Designing a nanobody against a STAS domain

How can a binder grip a surface where oily and acidic side chains lie side by side? The site on this target, a STAS domain-containing protein from Acidobacteriota, mixes leucines and isoleucines with glutamates and aspartates across helices and strands. Burying nonpolar groups is generally favorable, but polar groups that lose their water need new partners.

The target sequence is: MPTQITQIDDASGAHTILRIAGSLTLADAELLACICTELQAQRDVHITLDLSDLNFLDSDSAAVLARLKQQHGIALEGVHLLVQQVIDQAEQGQD

The starting nanobody is: QVQLQESGGGLVQAGGSLRLSCAASGRTSAGLLMGWFRQAPGKEREFVAAVTWRGGNIYYADSVKGRFTISRDNAKNTVFLQMNSLKPEDTAVYYCAGIEISPGGSVSIYEIYWGKGTQVTVSS

The two are predicted to dock like this:
Amino acid sequence: MPTQITQIDDASGAHTILRIAGSLTLADAELLACICTELQAQRDVHITLDLSDLNFLDSDSAAVLARLKQQHGIALEGVHLLVQQVIDQAEQGQD
Amino acid sequence: QVQLQESGGGLVQAGGSLRLSCAASGRTSAGLLMGWFRQAPGKEREFVAAVTWRGGNIYYADSVKGRFTISRDNAKNTVFLQMNSLKPEDTAVYYCAGIEISPGGSVSIYEIYWGKGTQVTVSS
């Protein structure tokens, strides 16, 4: 399943939800990180990654998400229990 | 629709240089970035470098910083990867990638496009 990324902005433009669906490979996760960095560079925005429709996440991709959360202040929402365990391990092991 | 065509791959000795090109057709003014990824046998495709169309911001993987340079020619919708000081570890199929944004008011859709890849082989 290819990665699907949808941007949903609130009316004020201060909050952006990036909805991630399908499978998130390392390559797609790195592209997602570029998207996040560009959005934050363009304007003062809070970004939330909505992972509720994510079907697959490997440990390398989880490390990218952990870095976005820890170093860029990006919120992660809709995380399945199994996916959360992978992200937690990446945060504890290293980013 | 966006189509990406890589060129410039080949066989080179360690310490040598290669320059990859990626020409995009069908790109719209809504393009966000283009970049390079690589995949060695038995490994996952990994990020190498990217450049944005707006602002010209450049990103590199740590493993290639100082050796690889990404650049673009906006008039030709082409991105280049200059690879210097090549190591056998750089041996991989190199893929061009692009991201387009389809705007829709408060909802925008990102589309990711991949090229077919070009082989780079670095002999020791």

Every structure here is predicted, and every binding outcome is inferred from those predictions rather than measured. Numbering is sequential along each chain and follows no antibody scheme.

At the start, the nanobody's CDR3 loop pairs with a target strand through backbone hydrogen bonds to Ile5, Gln7 and Asp9. Its framework and all three CDRs meet the helical target surface from Ala27 to Glu38. All swaps are in the nanobody, and each variant is made from and compared with the baseline, the best design so far.

Problem: What does S108L do, replacing a small polar side chain in CDR3 with a nonpolar one?

Solution: Predicted affinity increases, and this variant becomes the baseline. Leu108 keeps the serine's backbone hydrogen bond to target Gln7 and also rests against that residue. The added packing may outweigh the loss of a backbone bond between binder Ser106 and target Asp9.

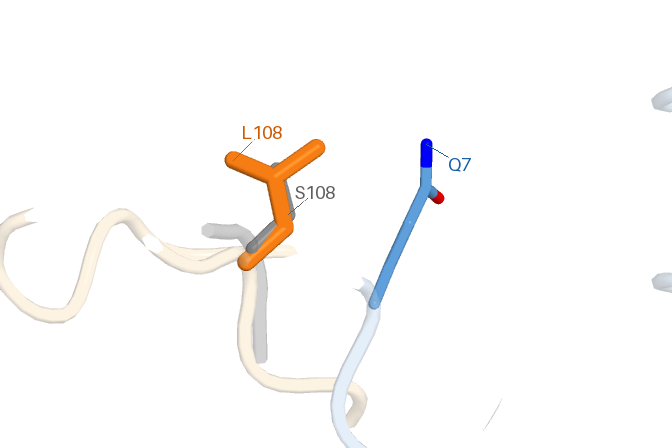
S108L beside target Gln7, with the old side chain in gray, the new one in orange and the target in blue. Here and below, any dashes link polar atoms that lie close in one sampled model; the text goes by what most predictions agree on, which may be fewer bonds.

Problem: How does T52Y+I99G fare, enlarging a CDR2 side chain and removing one from CDR3?

Solution: Predicted binding is greatly reduced, so the baseline stays. Binder Thr52 lies against target Glu38, and Ile99 covers target Leu31 and Ile35, but the variant cannot be placed reliably. Tyrosine may crowd the helix, or glycine may leave a hydrophobic gap.

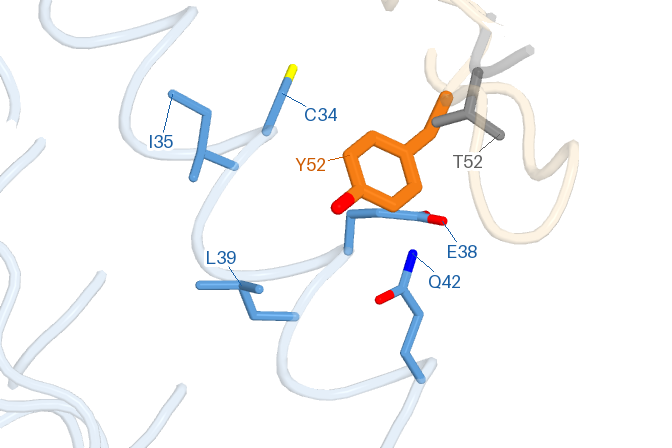
T52Y, overlaid on the earlier pose, near target Cys34, Ile35 and Glu38.

Problem: What follows from I99L+Y110R, both in CDR3?

Solution: Predicted affinity is far lower, and neither swap is kept. In the baseline, Tyr110 packs against target Ile5, Gln7 and Ile35, and hydrogen-bonds to Gln7 and the Ile5 backbone. The variant has no dependable pose. Arginine may put charge in a largely nonpolar niche, though leucine's different branching could also disturb the fit to target Leu31 and Ile35.

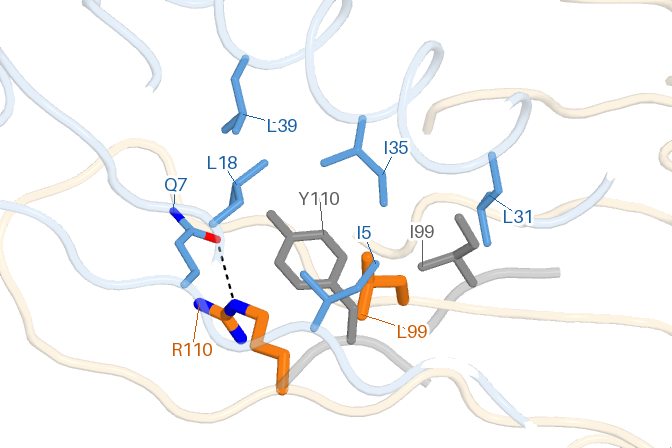
I99L+Y110R with target Ile5, Gln7, Leu31 and Ile35.

Problem: What happens when L108Q+Y110D brings an amide and an acid into CDR3?

Solution: The pair is predicted to be strongly deleterious and is dropped. Both original residues pair with the target strand, while the placement of their replacements is uncertain. Aspartate, short and charged, probably cannot span strand and helix as tyrosine does, but the two effects are not separated.

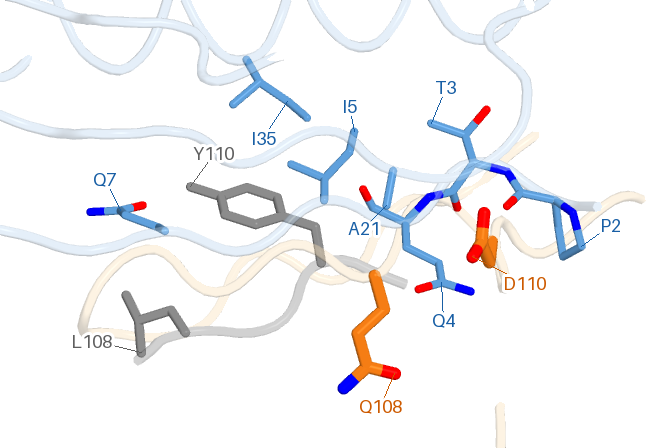
L108Q+Y110D, superimposed on the earlier pose, near target Ile5, Gln7 and Ile35.

Problem: What comes of giving a CDR2 glycine a side chain with G55T?

Solution: Predicted binding is essentially unchanged, so Gly55 stays. Glycine makes no lasting contact, whereas threonine touches target Glu38 and hydrogen-bonds to it. The cost of shedding water or adjusting the loop may cancel the value of that bond.

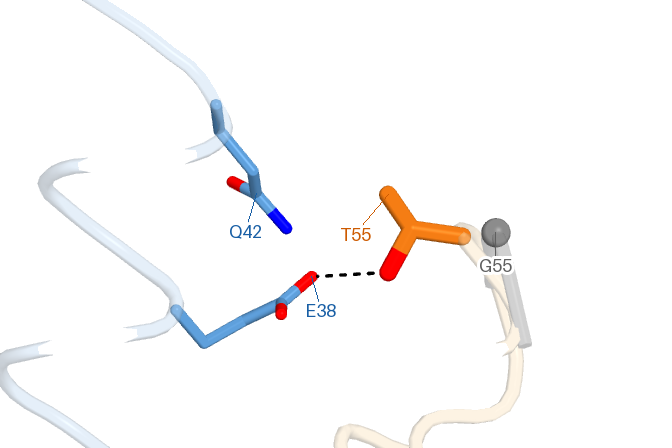
G55T with target Glu38 and Gln42.

Problem: How does T52S+G104R compare, trimming CDR2 and adding positive charge to CDR3?

Solution: Predicted binding is improved, and both swaps enter the baseline. Ser52 hydrogen-bonds to target Glu38, where threonine only packs. Binder Leu32 gains contact with Glu38, and Leu33 with target Cys34 and Ile35, while binder Arg45 leaves target Ala27. Arg104, like the glycine, has no steady partner. A closer fit to the helix may explain the gain, though arginine's distant attraction to an acidic target could contribute.

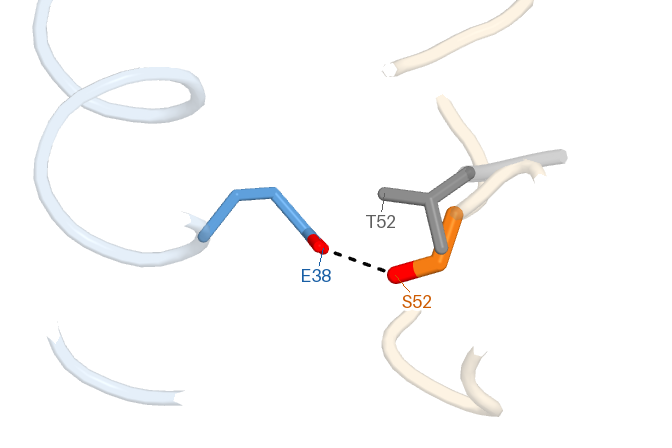
T52S beside target Glu38.

Problem: What is the effect of Y59P+I99W, with proline in CDR2 and tryptophan in CDR3?

Solution: Predicted affinity decreases sharply, and the baseline stands. The nanobody shifts on the target. Tyr59 contacts target Cys34, Thr37 and Glu38, hydrogen-bonding to Glu38, but Pro59 meets target Leu26 and Glu30 instead. Binder Asn57 also loses its bond to Glu38, while Trp99 retains contact with target Leu31. Either proline's backbone constraint or tryptophan's bulk could drive the shift.

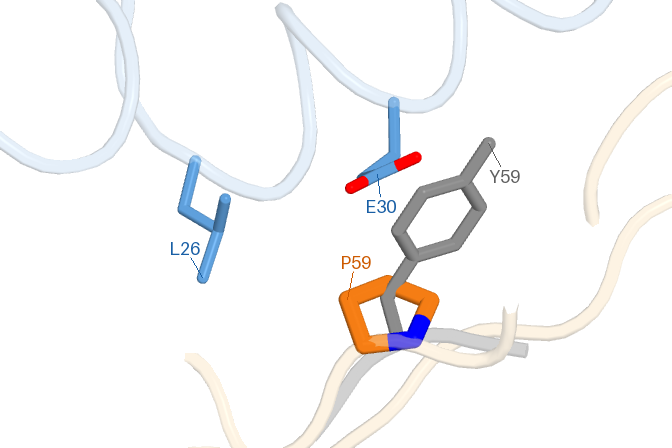
Y59P near target Leu26 and Glu30, with the old binder laid onto the new pose.

Problem: What does I109V change by shortening a CDR3 side chain?

Solution: The swap is predicted to be neutral and is not adopted. Both side chains only graze target Ile5, so the missing carbon probably matters little.

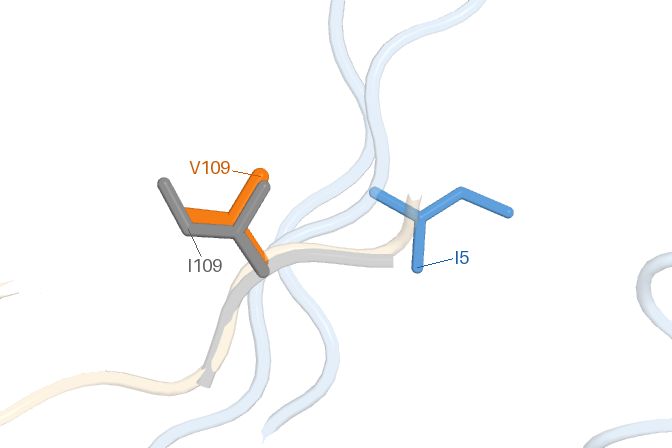
I109V beside target Ile5.

Problem: How does L32F+I101R fare, placing a ring in CDR1 and a charge in CDR3?

Solution: Predicted affinity is higher, and both swaps are carried forward. Phe32 keeps leucine's contacts with target Ile35 and Glu38 and extends to Leu39. Arg101 hydrogen-bonds to target Gln7, whereas isoleucine has no regular partner. Binder Phe37 and Ser52 also gain packing, on target Glu30 and Glu38 respectively, although binder Glu44 approaches the similarly charged target Asp60. Either swap, or both, could supply the benefit.

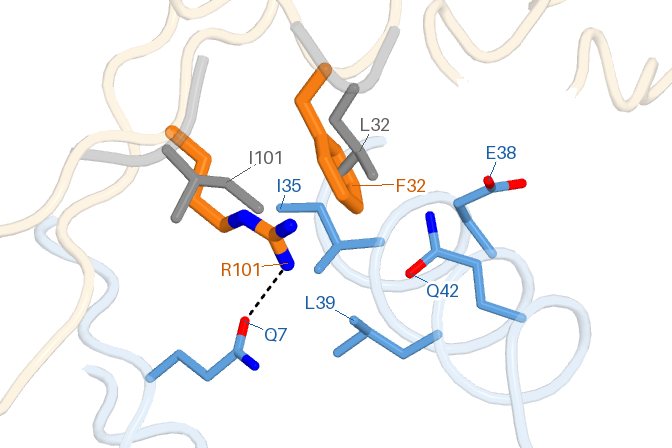
L32F+I101R with target Gln7, Ile35, Glu38 and Leu39.

Problem: What results from N57K+R101D, which adds a charge to CDR2 and reverses one in CDR3?

Solution: The pair is expected to reduce affinity and is set aside. Lys57 loses asparagine's hydrogen bond to target Glu38 and merely brushes the helix, and Asp101 loses arginine's bond to target Gln7. Binder Phe32, Leu33 and Tyr59 also give up some packing. A lysine near a glutamate does not guarantee a salt bridge.

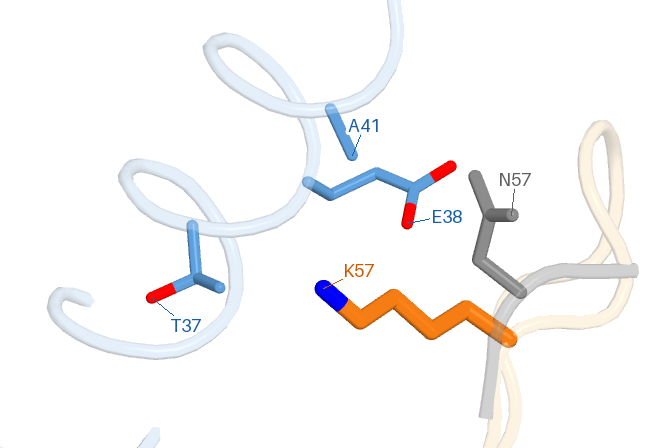
N57K with target Thr37, Glu38 and Ala41.

Problem: What do two branched side chains, L108T+Y110I, do in CDR3?

Solution: Predicted affinity is much lower, leaving the baseline in place. Thr108 preserves leucine's contacts with target Gln7. Ile110 keeps the backbone bond to target Ile5 and the packing on Ile5 and Ile35, but loses tyrosine's packing and hydrogen bond with Gln7. This suggests that nonpolar character alone is insufficient at 110, although threonine may share the blame.

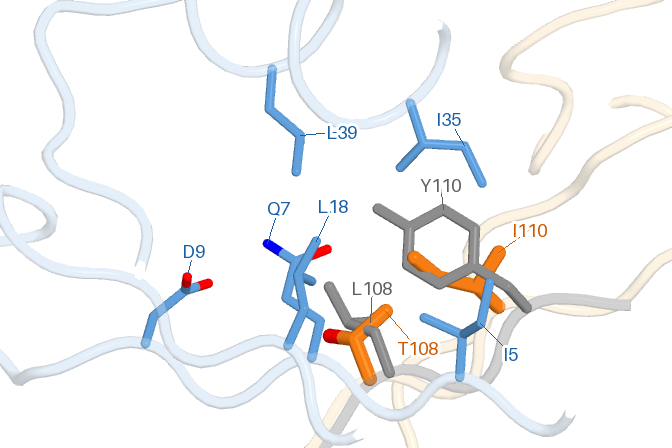
L108T+Y110I with target Ile5, Gln7 and Ile35.

Problem: What if L108Y+Y110T moves the tyrosine along CDR3?

Solution: Predicted binding is severely reduced, and the variant is discarded. Tyr108 engages target Gln7 as leucine does, but Thr110 retains only the backbone bond to target Ile5. Binder Ile99 also loses target Ile35. Strand pairing survives, so the missing side-chain contacts are the likelier cause.

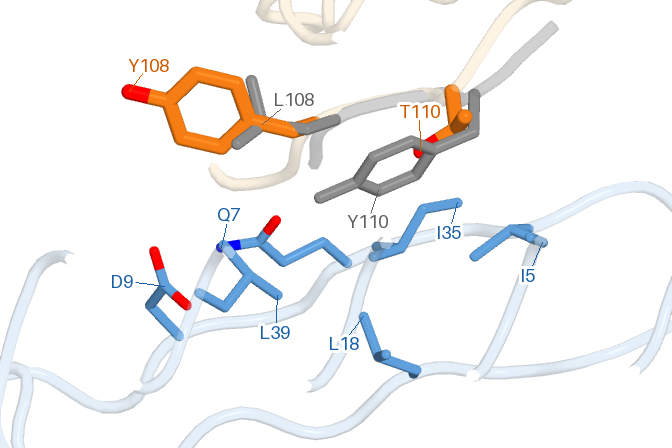
L108Y+Y110T with target Ile5, Gln7 and Ile35.

Problem: How does Y59K+L108S compare, putting lysine in CDR2 and restoring serine in CDR3?

Solution: Predicted affinity is about the same, and the baseline is retained. Lys59 gives up tyrosine's hydrogen bond and packing with target Glu38 and only skims Cys34. Ser108 keeps just its backbone bond to target Gln7. The contacts do not explain why these losses are tolerated, and the earlier advantage of leucine may depend on context.

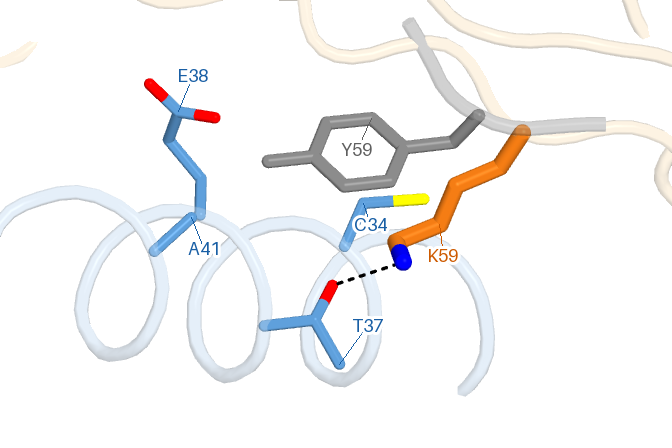
Y59K with target Cys34, Thr37 and Glu38.

Problem: What does the CDR3 swap L108Y do alone?

Solution: It is predicted to be neutral, so Leu108 remains. Both residues lie against target Gln7 and bond to its backbone. This points to Y110T as the source of the large loss in L108Y+Y110T.

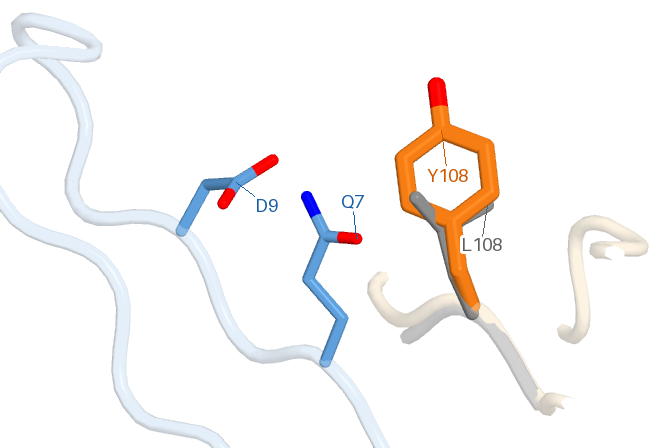
L108Y with target Gln7 and Asp9.

Problem: What follows when F32K+Y110I replaces rings in CDR1 and CDR3?

Solution: Predicted affinity decreases steeply, and neither swap is taken up. Phe32 covers target Ile35, Glu38 and Leu39, while Lys32 scarcely reaches Glu38. Ile110 again holds target Ile5 and Ile35 without engaging Gln7. Both losses plausibly contribute.

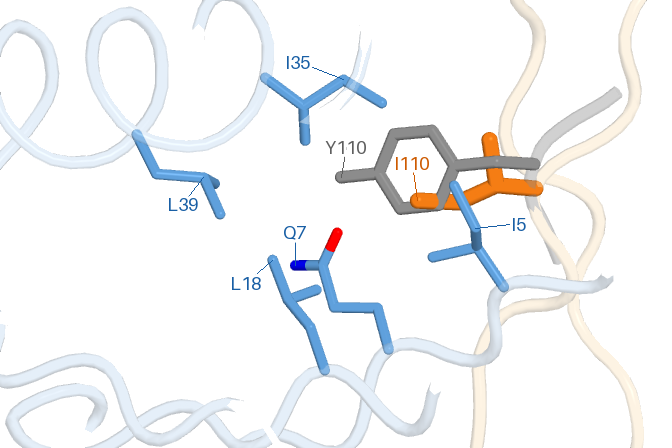
Y110I with target Ile5, Gln7 and Ile35.

Problem: How does F32N+Y110P fare at the same positions?

Solution: The pair is predicted to be highly deleterious, so both rings stay. No trustworthy pose emerges to show what becomes of their helix and strand contacts. Proline lacks a backbone NH and could disrupt pairing with target Ile5, while asparagine offers little nonpolar surface.

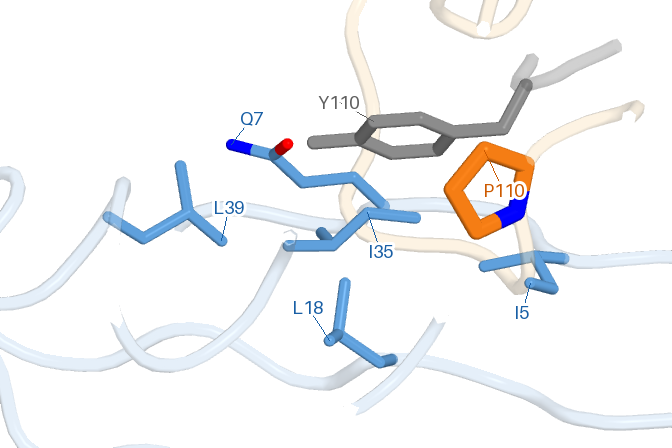
Y110P, overlaid on the earlier pose, near target Ile5, Gln7 and Ile35.

Problem: What is the effect of F32T alone in CDR1?

Solution: Predicted binding is reduced, and Phe32 is kept. Threonine makes no persistent contact where phenylalanine reaches target Ile35, Glu38 and Leu39. It is probably too short to cover this patch.

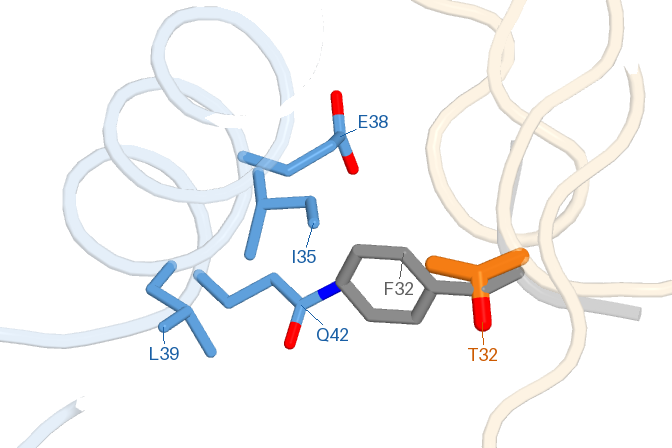
F32T with target Ile35, Glu38 and Leu39.

The best design overall is L32F+T52S+I101R+G104R+S108L, with a confidently modelled interface and far higher predicted affinity than the start.

Its sequence is: QVQLQESGGGLVQAGGSLRLSCAASGRTSAGFLMGWFRQAPGKEREFVAAVSWRGGNIYYADSVKGRFTISRDNAKNTVFLQMNSLKPEDTAVYYCAGIERSPRGSVLIYEIYWGKGTQVTVSS

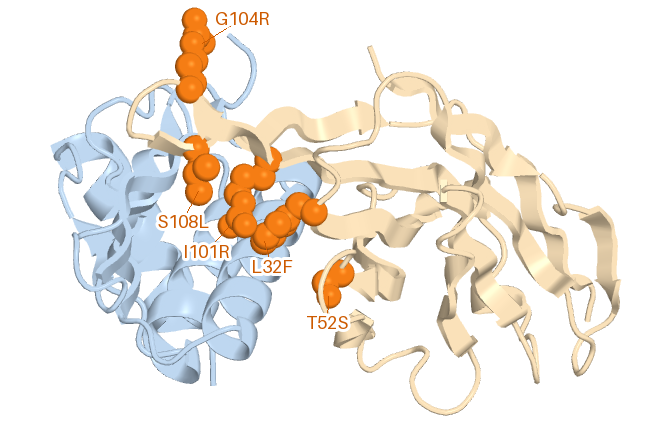
The final complex, with the target in pale blue, the binder in pale orange and the changed side chains as orange spheres.

The predictions favor a binder that holds the target's strand and helix together. Along the strand, they favor backbone pairing through binder positions 108 and 110, with a tyrosine at 110 to bridge target Ile5 and Ile35 and hydrogen-bond to Gln7. Position 108 accepts leucine or tyrosine. Binder Arg101 adds a bond to Gln7, though neither it nor Arg104 is tested alone.

On the helix, the predictions favor a large nonpolar side chain such as phenylalanine at binder position 32. Binder Leu33, Phe37, Phe47, Ile99, Ile112 and Trp114 supply hydrophobic cover for target Ala27, Leu31, Cys34 and Ile35. Target Glu38 is met by neutral hydrogen-bond donors, binder Ser52, Asn57 and Tyr59, of which Tyr59 appears replaceable in at least one setting.

Above all, the predictions argue against replacing Tyr110, since every variant lacking it fares far worse. They also disfavor a small polar residue at 32 and, on the evidence of paired swaps only, bulk at 52, proline at 59, changes to Ile99, and lysine at 57 together with aspartate at 101.